The target is uS9, a protein of the bacterial small ribosomal subunit. The site takes in its N-terminal tail and first strand, along with nearby loops and helices. The binder is a 92-residue minibinder that faces it with two helices.

Target sequence: MTPPLVQATGRRKRAVARVRVRPGQGRVTINGRQIEDYFPSPAHRSHATEALSVTDTGSLYDVDATISGGGLTGQAGALRLGIARSLESLDADSREKLKRAGLLTRDPRKKESKKYGLKKARKAPQYSKR

Starting design: DKALKKIMRKLRRLLKRFLRFMREENKKNGGLSEEELKEAYREFKDFAYKMFRRFLKKKGLKPDEKNEKEFRRFMREFRKEFREFVRELKKQ

Predicted starting complex, target first:
């Protein structure tokens, strides 16, 4: 039995996903079932595993998740956040890609920080001088 | 050169996580068997090489002789650390 490298929790509405990411070959198991069985809809599967696509790590990890509560759409969202948090923890270099895709928060209203010195509406983030 | 050192540092962080979780699993399950330890070692070895190749690719580097030599050095260190870890578990 190979231990996980990280464990994280994702939530969406009433759904809660406890996610463990371990070295593997790209299998995603949910409540003991393969993701294709648990989420028959390709849209739910694609949504739930987007973090693996964004970071191009889908063939490097296995994901074991325990999900409870909510419906399938909410559960896919919970899993999505749990996977993203796990990947951020494993590789800080992935954080930027995950943040840009809105994968690290339920409410991705702010994908860009302040960009302007005097008037920071749309320009590059305020981090420039540091 | 600098990119390779960053890559190797990332691999070492993954190794530390692996060993940390191995300790946690050993506590929960009344001890990991030798077969479980060997299986985990093999799986992490394969994973580490995949991650090495991936990190090289992301930096535009190829798995040439020089880069592969650094990975083999990492694997020697990993093997040593894992043996010491197993010894510590058996002394419990």
């Amino acid at each position: 039995m190979t231990p996980p490298l990280v464990q994280a929790t994702g939530r969406r509405k009433r759904a809660v996903a406890r996610v463990r990411v371990r070295p593997g070959q790209g299998r995603v198991t949910i409540n003991g079932r393969q993701i294709e069985d648990y989420f028959p809809s390709p849209a739910h599967r694609s949504h739930a595993t987007e973090a693996l696509s964004v970071t191009d790590t889908g063939s490097l990890y296995d994901v074991d998740a325990t999900i409870s509560g909510g419906g399938l759409t909410g559960q896919a969202g919970a899993l999505r956040l749990g996977i993203a948090r796990s990947l951020e923890s494993l590789d800080a270099d992935s954080r930027e890609k995950l943040k840009r895709a809105g994968l690290l928060t339920r409410d991705p209203r702010k994908k860009e920080s302040k960009k302007y010195g005097l008037k920071k509406a749309r320009k590059a983030p305020q981090y420039s001088k540091r | 050169d600098k990119a390779l050192k960053k890559i190797m540092r990332k691999l070492r962080r993954l190794l530390k996580r692996f060993l940390r979780f191995m300790r946690e699993e050993n506590k929960k399950n009344g001890g990991l068997s030798e077969e479980e330890l060997k299986e985990a070692y093999r799986e992490f070895k394969d994973f580490a090489y995949k991650m090495f190749r991936r990190f090289l690719k992301k930096k535009g580097l190829k798995p040439d002789e020089k880069n592969e030599k650094e990975f083999r050095r990492f694997m020697r260190e990993f093997r040593k650390e894992f043996r010491e870890f197993v010894r510590e578990l058996k002394k419990q």

All structures and changes in binding described here are computed predictions, not laboratory measurements. Each round modifies the best design so far and is compared with it; substitutions always refer to the binder.

## Round 1

What does p.Glu43Tyr do in helix 2?

Result: It ranks worse and is dropped. Binder Glu43 hydrogen-bonds to and packs against target Thr2, whereas the variant cannot be placed reliably. The ring may be too bulky here.

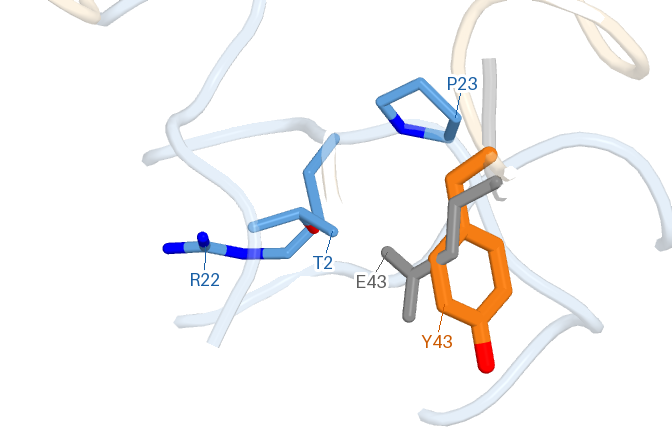
p.Glu43Tyr near target Thr2, Arg22 and Pro23, with the old side chain gray, the new one orange and target residues blue. In every panel, a dashed line is a polar contact in that particular model; the text counts only contacts that most of the models share.

## Round 2

How does p.Glu25Met/p.Met51Phe fare, changing both helices?

Result: It ranks far better and is kept. Binder position 25 trades a salt bridge with target Arg20 for packing on target Met1 and Pro3. Binder Phe51 only grazes target Leu60 and Tyr61, while binder Phe18 gains target Leu5 and Pro23. Nonpolar contact around the tail plausibly helps, though neither substitution is tested alone.

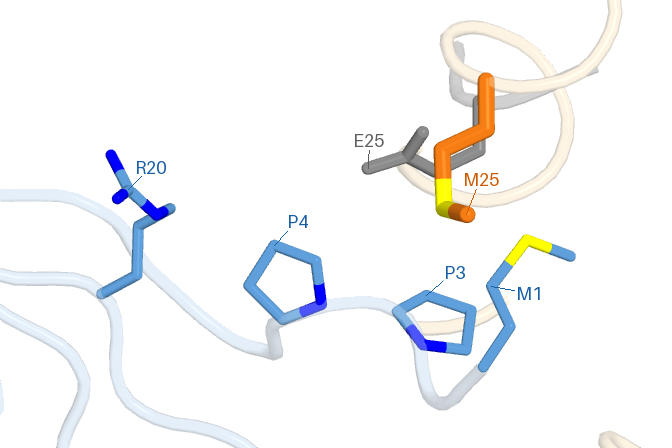
p.Glu25Met with target Met1, Pro3, Pro4 and Arg20.

## Round 3

What follows from p.Phe18Asp/p.Met25Trp/p.Glu39Ile/p.Phe47Ile?

Result: The set ranks far worse and is discarded. No dependable pose emerges. Binder Phe18 and Phe47 both cover target Leu5 and Pro23, so losing both rings and bringing a charge to that nonpolar patch is a likely cause.

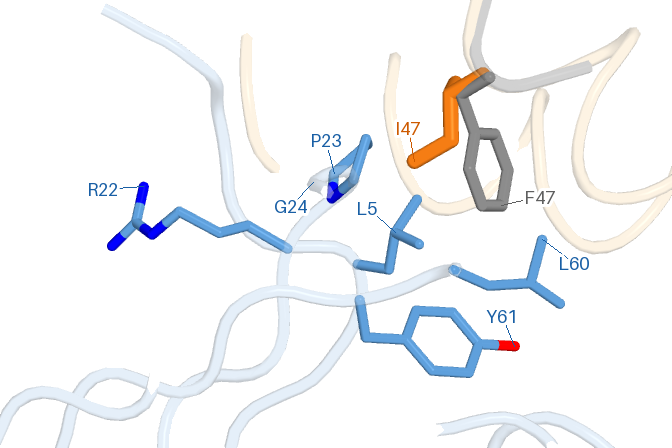
p.Phe47Ile, overlaid on the earlier pose, with target Leu5, Pro23, Leu60 and Tyr61.

## Round 4

How does the design take p.Arg17Asp/p.Phe21Asn/p.Lys57Arg/p.Lys58Thr?

Result: These are predicted to be strongly deleterious and are dropped. The binder's placement becomes uncertain. Beforehand, its Phe21 lies along target Pro4 to Gln7, and its Arg17 hydrogen-bonds to target Leu5 and Ser89. Small, polar asparagine probably cannot replace the ring, but the blame may be shared.

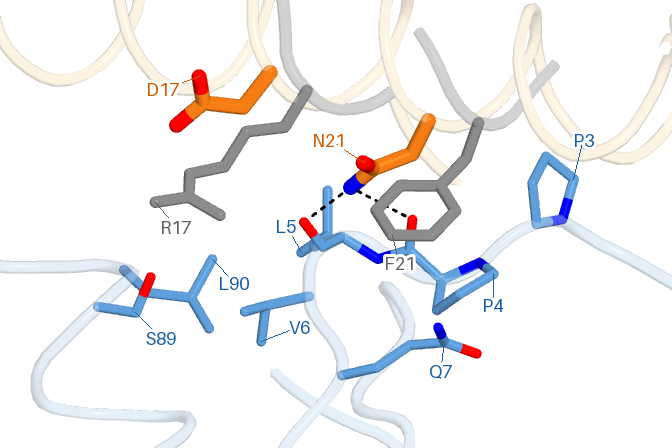
p.Phe21Asn and p.Arg17Asp with target Pro4 to Gln7 and Ser89.

## Round 5

What about p.Leu14Gln/p.Glu39Asp/p.Glu43Gln/p.Arg54Pro?

Result: The variant ranks far worse and is set aside. It has no trustworthy pose. Binder Arg54 hydrogen-bonds to target Asp56 and Ser59; proline cannot donate such bonds and may also distort helix 2, making it one suspect among several.

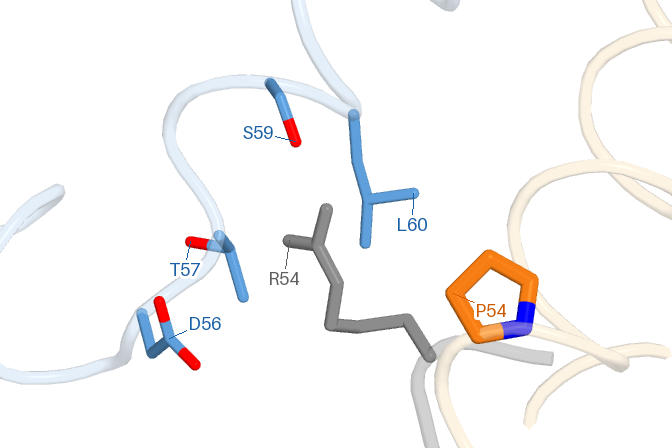
p.Arg54Pro, overlaid on the earlier pose, with target Asp56, Thr57, Ser59 and Leu60.

## Round 6

Where does p.Glu43Lys/p.Lys58Met leave helix 2?

Result: The pair ranks worse and is dropped. Binder Lys43 loses glutamate's hydrogen bond and scarcely reaches target Thr2, and binder Met58 gives up lysine's bond to the backbone of target Thr55. These losses apparently outweigh new bonds from binder Arg13 to target Ser89 and Leu90.

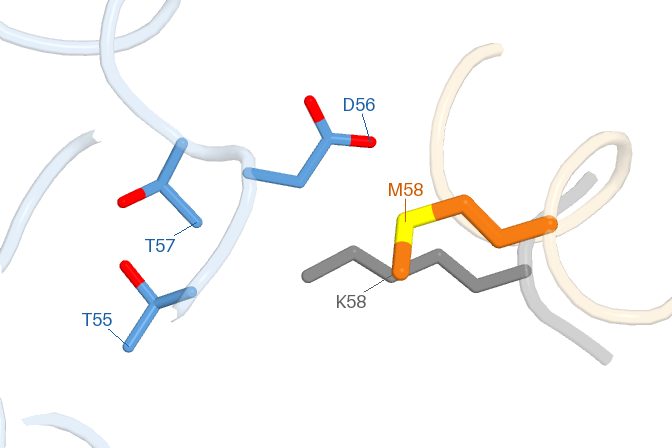
p.Lys58Met with target Thr55, Asp56 and Thr57.

## Round 7

Does the added hydroxyl of p.Phe18Tyr matter in helix 1?

Result: It is predicted to be beneficial and is carried forward. The ring still packs on target Pro3, Leu5 and Pro23, and binder Ala40 now meets target Pro3. No new hydrogen bond appears, so the gain may reflect a subtle change in fit.

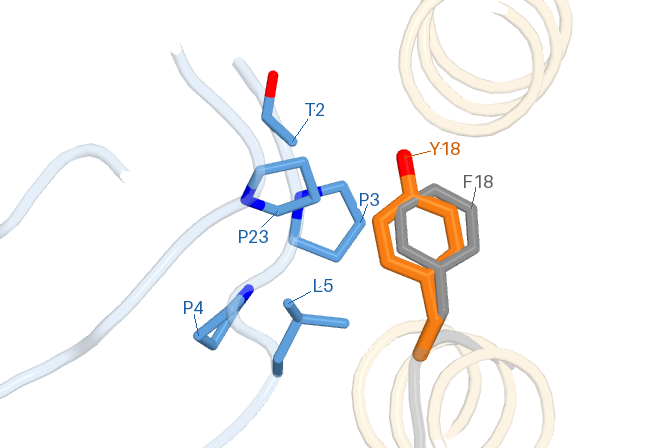
p.Phe18Tyr with target Pro3, Leu5 and Pro23.

## Round 8

What happens with p.Met25Arg in helix 1?

Result: It ranks worse, so methionine stays. Arginine hydrogen-bonds to the backbone of target Met1 and Thr2, but methionine's packing on target Met1 and Pro3 goes, as does binder Ala40's on Pro3. Nonpolar cover seems worth more here than those bonds.

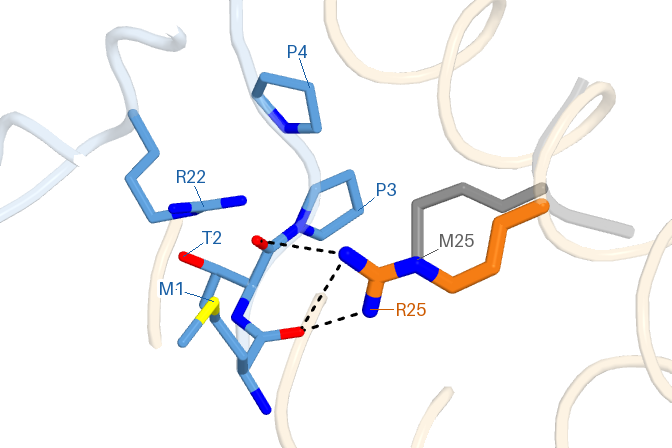
p.Met25Arg with target Met1, Thr2 and Pro3.

## Round 9

What is the effect of p.Phe47Lys in helix 2?

Result: A strongly deleterious effect is predicted, and phenylalanine stays. Its ring sits against target Leu5, Pro23, Leu60 and Tyr61; with lysine, no convincing complex forms. A flexible, charged chain presumably suits this hydrophobic surface poorly.

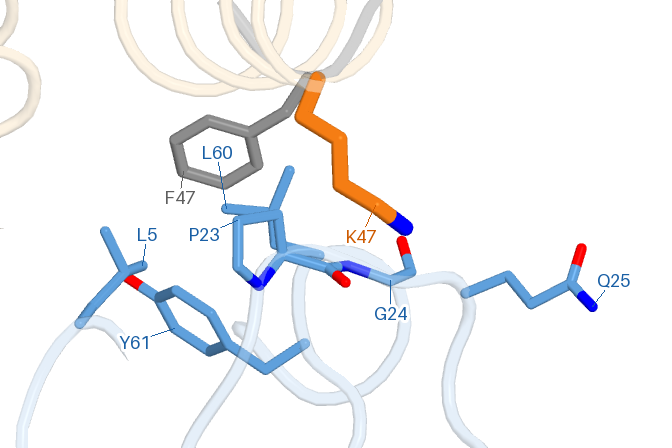
p.Phe47Lys, overlaid on the earlier pose, with target Leu5, Pro23, Leu60 and Tyr61.

## Round 10

How does p.Lys10Asn/p.Leu14Ile/p.Glu43Ala compare?

Result: It ranks better and becomes the best design so far. Binder Asn10 replaces salt bridges to target Asp91 and Asp93 with a hydrogen bond to Asp91. Binder Ile14 packs on target Leu5 as well as Leu90, and binder Ala43 on target Pro23 as well as Thr2. Binder Phe44 also reaches target Leu5. Closer nonpolar packing may explain the joint gain.

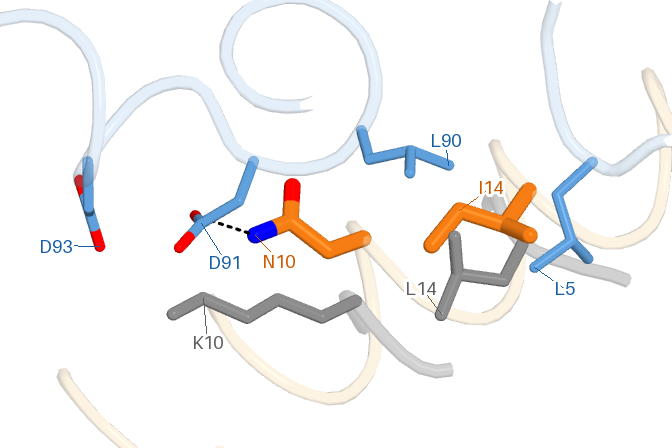
p.Lys10Asn and p.Leu14Ile with target Leu5, Leu90, Asp91 and Asp93.

## Round 11

What comes of p.Phe44Tyr/p.Phe55His in helix 2?

Result: The pair is predicted to be neutral and is not adopted. Binder Tyr44 preserves the packing on target Leu5, while binder His55 turns packing on target Asp91 into a hydrogen bond. Both positions keep a ring, which may be enough.

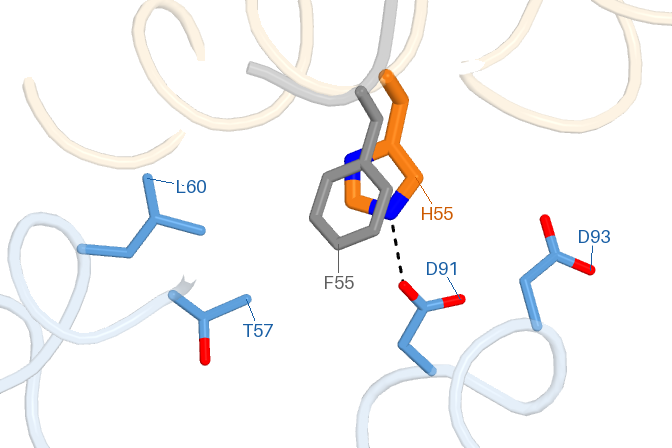
p.Phe55His with target Thr57, Leu60, Asp91 and Asp93.

## Round 12

How does p.Arg17Glu/p.Leu19Tyr/p.Lys50Arg/p.Arg54His perform?

Result: The combination ranks better and is retained. Binder Arg50 hydrogen-bonds to the backbone of target Gly24 and Ser59, which lysine only brushes. Binder His54 keeps the backbone bond to target Asp56 and extends its packing from target Leu60 to Asp56 and Thr57. These gains may offset binder position 17 losing target Val6 and Ser89. Binder Tyr19 makes no lasting contact.

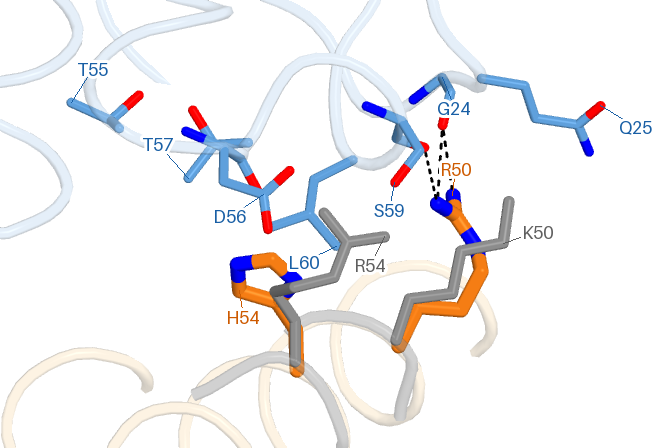
p.Arg54His and p.Lys50Arg with target Gly24, Asp56, Thr57, Ser59 and Leu60.

## Round 13

What do we get from p.Asn10Leu/p.Glu17Phe/p.Phe51Leu?

Result: It ranks worse and is dropped. The new side chains, previously marginal, pack on target Asp91, Leu90 and Leu60, respectively. However, binder Ile14 loses target Leu90, Ala43 loses target Pro23, and Phe44 loses target Leu5. The new packing may displace more useful contacts.

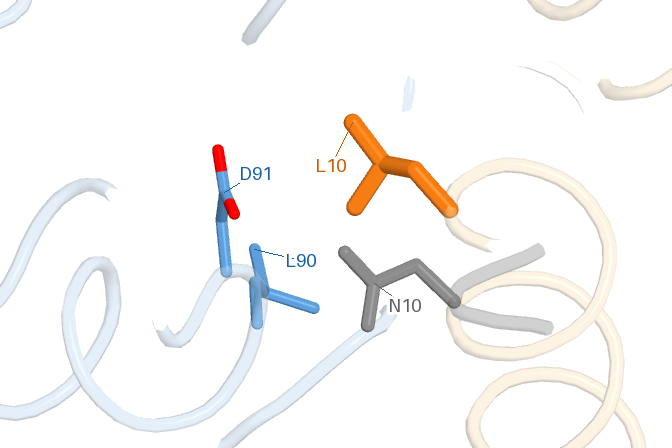
p.Asn10Leu with target Leu90 and Asp91.

## Round 14

Does p.Ala3Glu/p.Lys27Arg in helix 1 change the picture?

Result: It ranks about the same and is not kept. Neither position holds the target steadily beforehand. Binder Glu3 now nears the like-charged target Asp93, and binder Phe55 loses target Leu60, apparently at little cost.

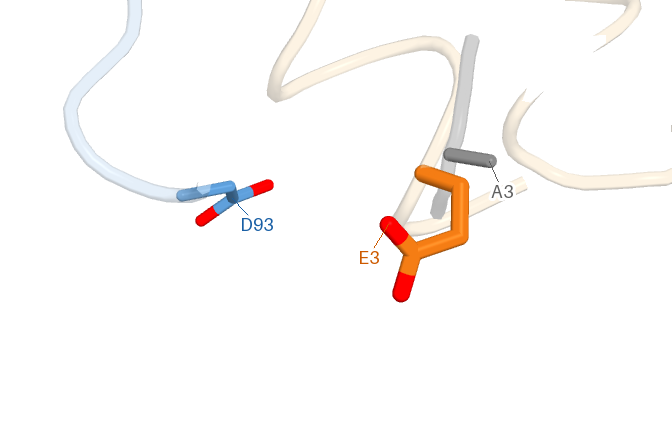
p.Ala3Glu with target Asp93.

## Round 15

What does p.Phe44Leu do in helix 2?

Result: It ranks far worse, so phenylalanine remains. Leucine hardly reaches target Leu5, which binder Ile14 also loses. Binder Tyr18 gains a backbone bond to target Pro3, evidently without compensating. Since tyrosine is tolerated in round 11, position 44 seems to need an aromatic ring's reach.

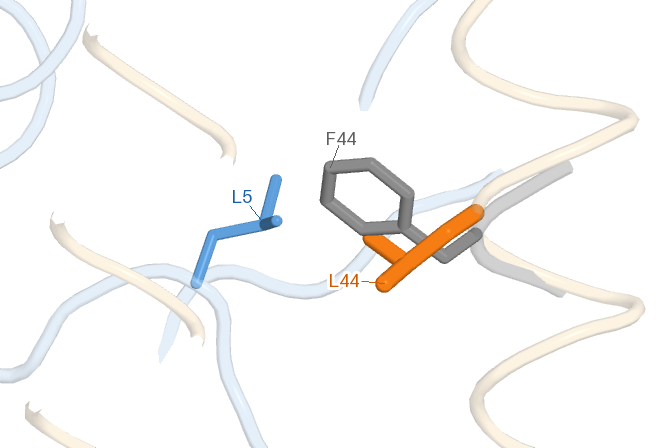
p.Phe44Leu with target Leu5.

## Round 16

How does p.Tyr18Phe/p.Phe47Leu turn out?

Result: It is predicted to be strongly deleterious and is discarded. Binder Leu47 gains target Leu60 but loses target Leu5, as do binder Phe21 and Phe44. Uncovering Leu5 probably hurts, although reversing round 7 may contribute, even with binder Phe18 adding target Pro4.

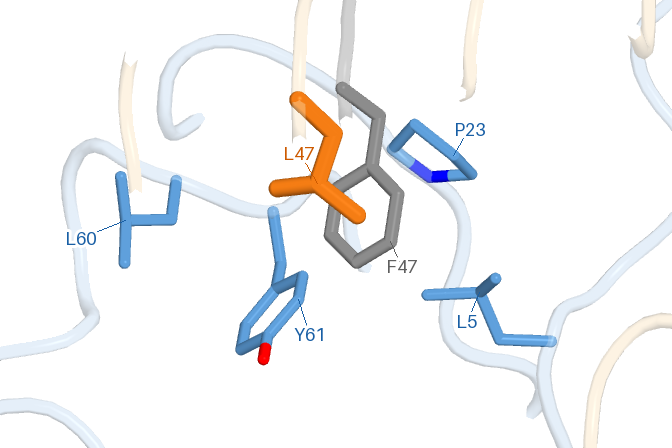
p.Phe47Leu with target Leu5, Pro23, Leu60 and Tyr61.

## Round 17

What follows from p.Phe21Leu/p.Met22Lys in helix 1?

Result: The pair ranks far worse and is dropped. Binder Leu21 keeps target Pro4 and Leu5 but loses Val6 and Gln7. Binder Lys22 still packs on target Pro3, yet binder Ala40 and Ala43 lose the tail. Reduced cover of the strand and tail may account for the fall.

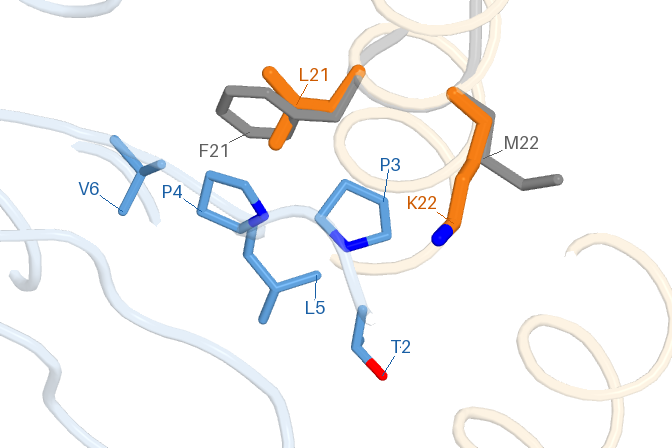
p.Phe21Leu and p.Met22Lys with target Thr2 to Val6, the old binder overlaid on the new pose.

## Round 18

What about p.Leu61Ile, in a binder loop?

Result: The prediction is neutral, and leucine stays. Neither side chain contacts the target consistently, so little change is unsurprising.

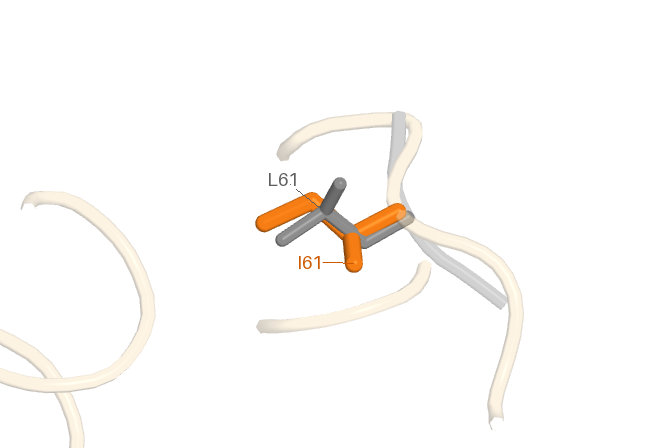
p.Leu61Ile, with no target residue close enough to draw.

## Round 19

How does p.Phe21Thr/p.Met22Trp fare in helix 1?

Result: It ranks far worse and is set aside. Binder Thr21 hydrogen-bonds to the backbone of target Pro4 but gives up Leu5, Val6 and Gln7. Binder Trp22 keeps target Pro3, while binder Phe55 loses target Leu60 and Asp91. Every replacement of Phe21 accompanies a large fall, suggesting its ring matters, though none is tested alone.

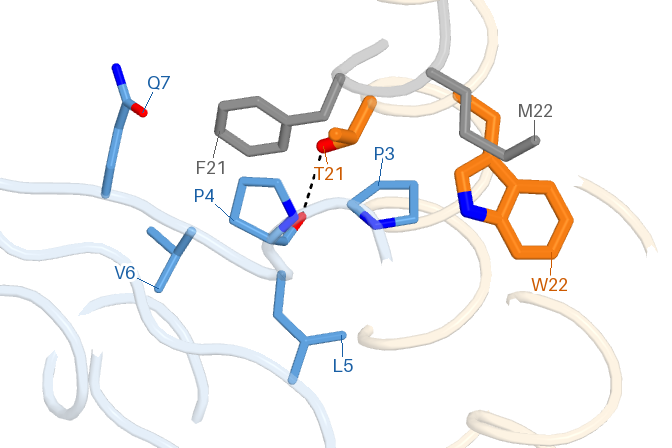
p.Phe21Thr and p.Met22Trp with target Pro3 to Gln7.

## What the target wants

The overall best design comes from round 12 and also carries the substitutions of rounds 2, 7 and 10. It ranks far better than the start, with a confidently predicted interface.

Final design: DKALKKIMRNLRRILKEYYRFMREMNKKNGGLSEEELKEAYRAFKDFAYRFFRHFLKKKGLKPDEKNEKEFRRFMREFRKEFREFVRELKKQ

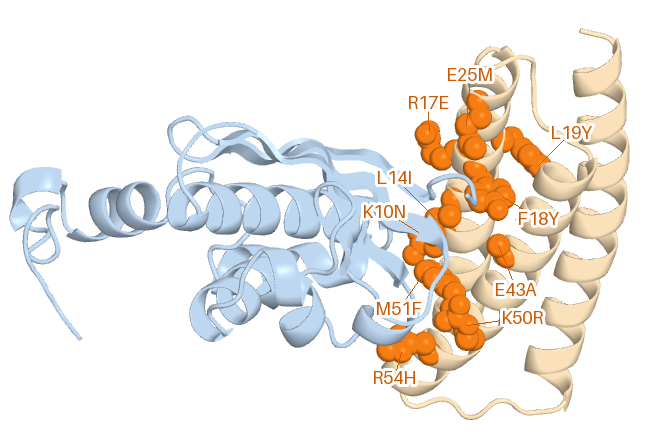
The final complex, with the target pale blue, the binder pale orange and side chains that differ from the start as orange spheres.

The predictions favor a hydrophobic cluster around target Pro3, Leu5 and Pro23, built on binder rings at 18, 21, 44 and 47. Single substitutions support tyrosine over phenylalanine at 18, methionine over arginine at 25, and phenylalanine over leucine at 44 and lysine at 47. Binder Ile14, Met22 and the small Ala43 complete this packing.

Beside the cluster, the predictions favor side chains that hydrogen-bond to the target's backbone: binder Arg50 to target Gly24 and Ser59, His54 to target Asp56, and Lys58 to target Thr55. The evidence for these comes only from combined substitutions.

They disfavor shrinking or charging the central rings, placing tyrosine at 43, and trading established nonpolar packing for a hydrogen bond to the target's tail.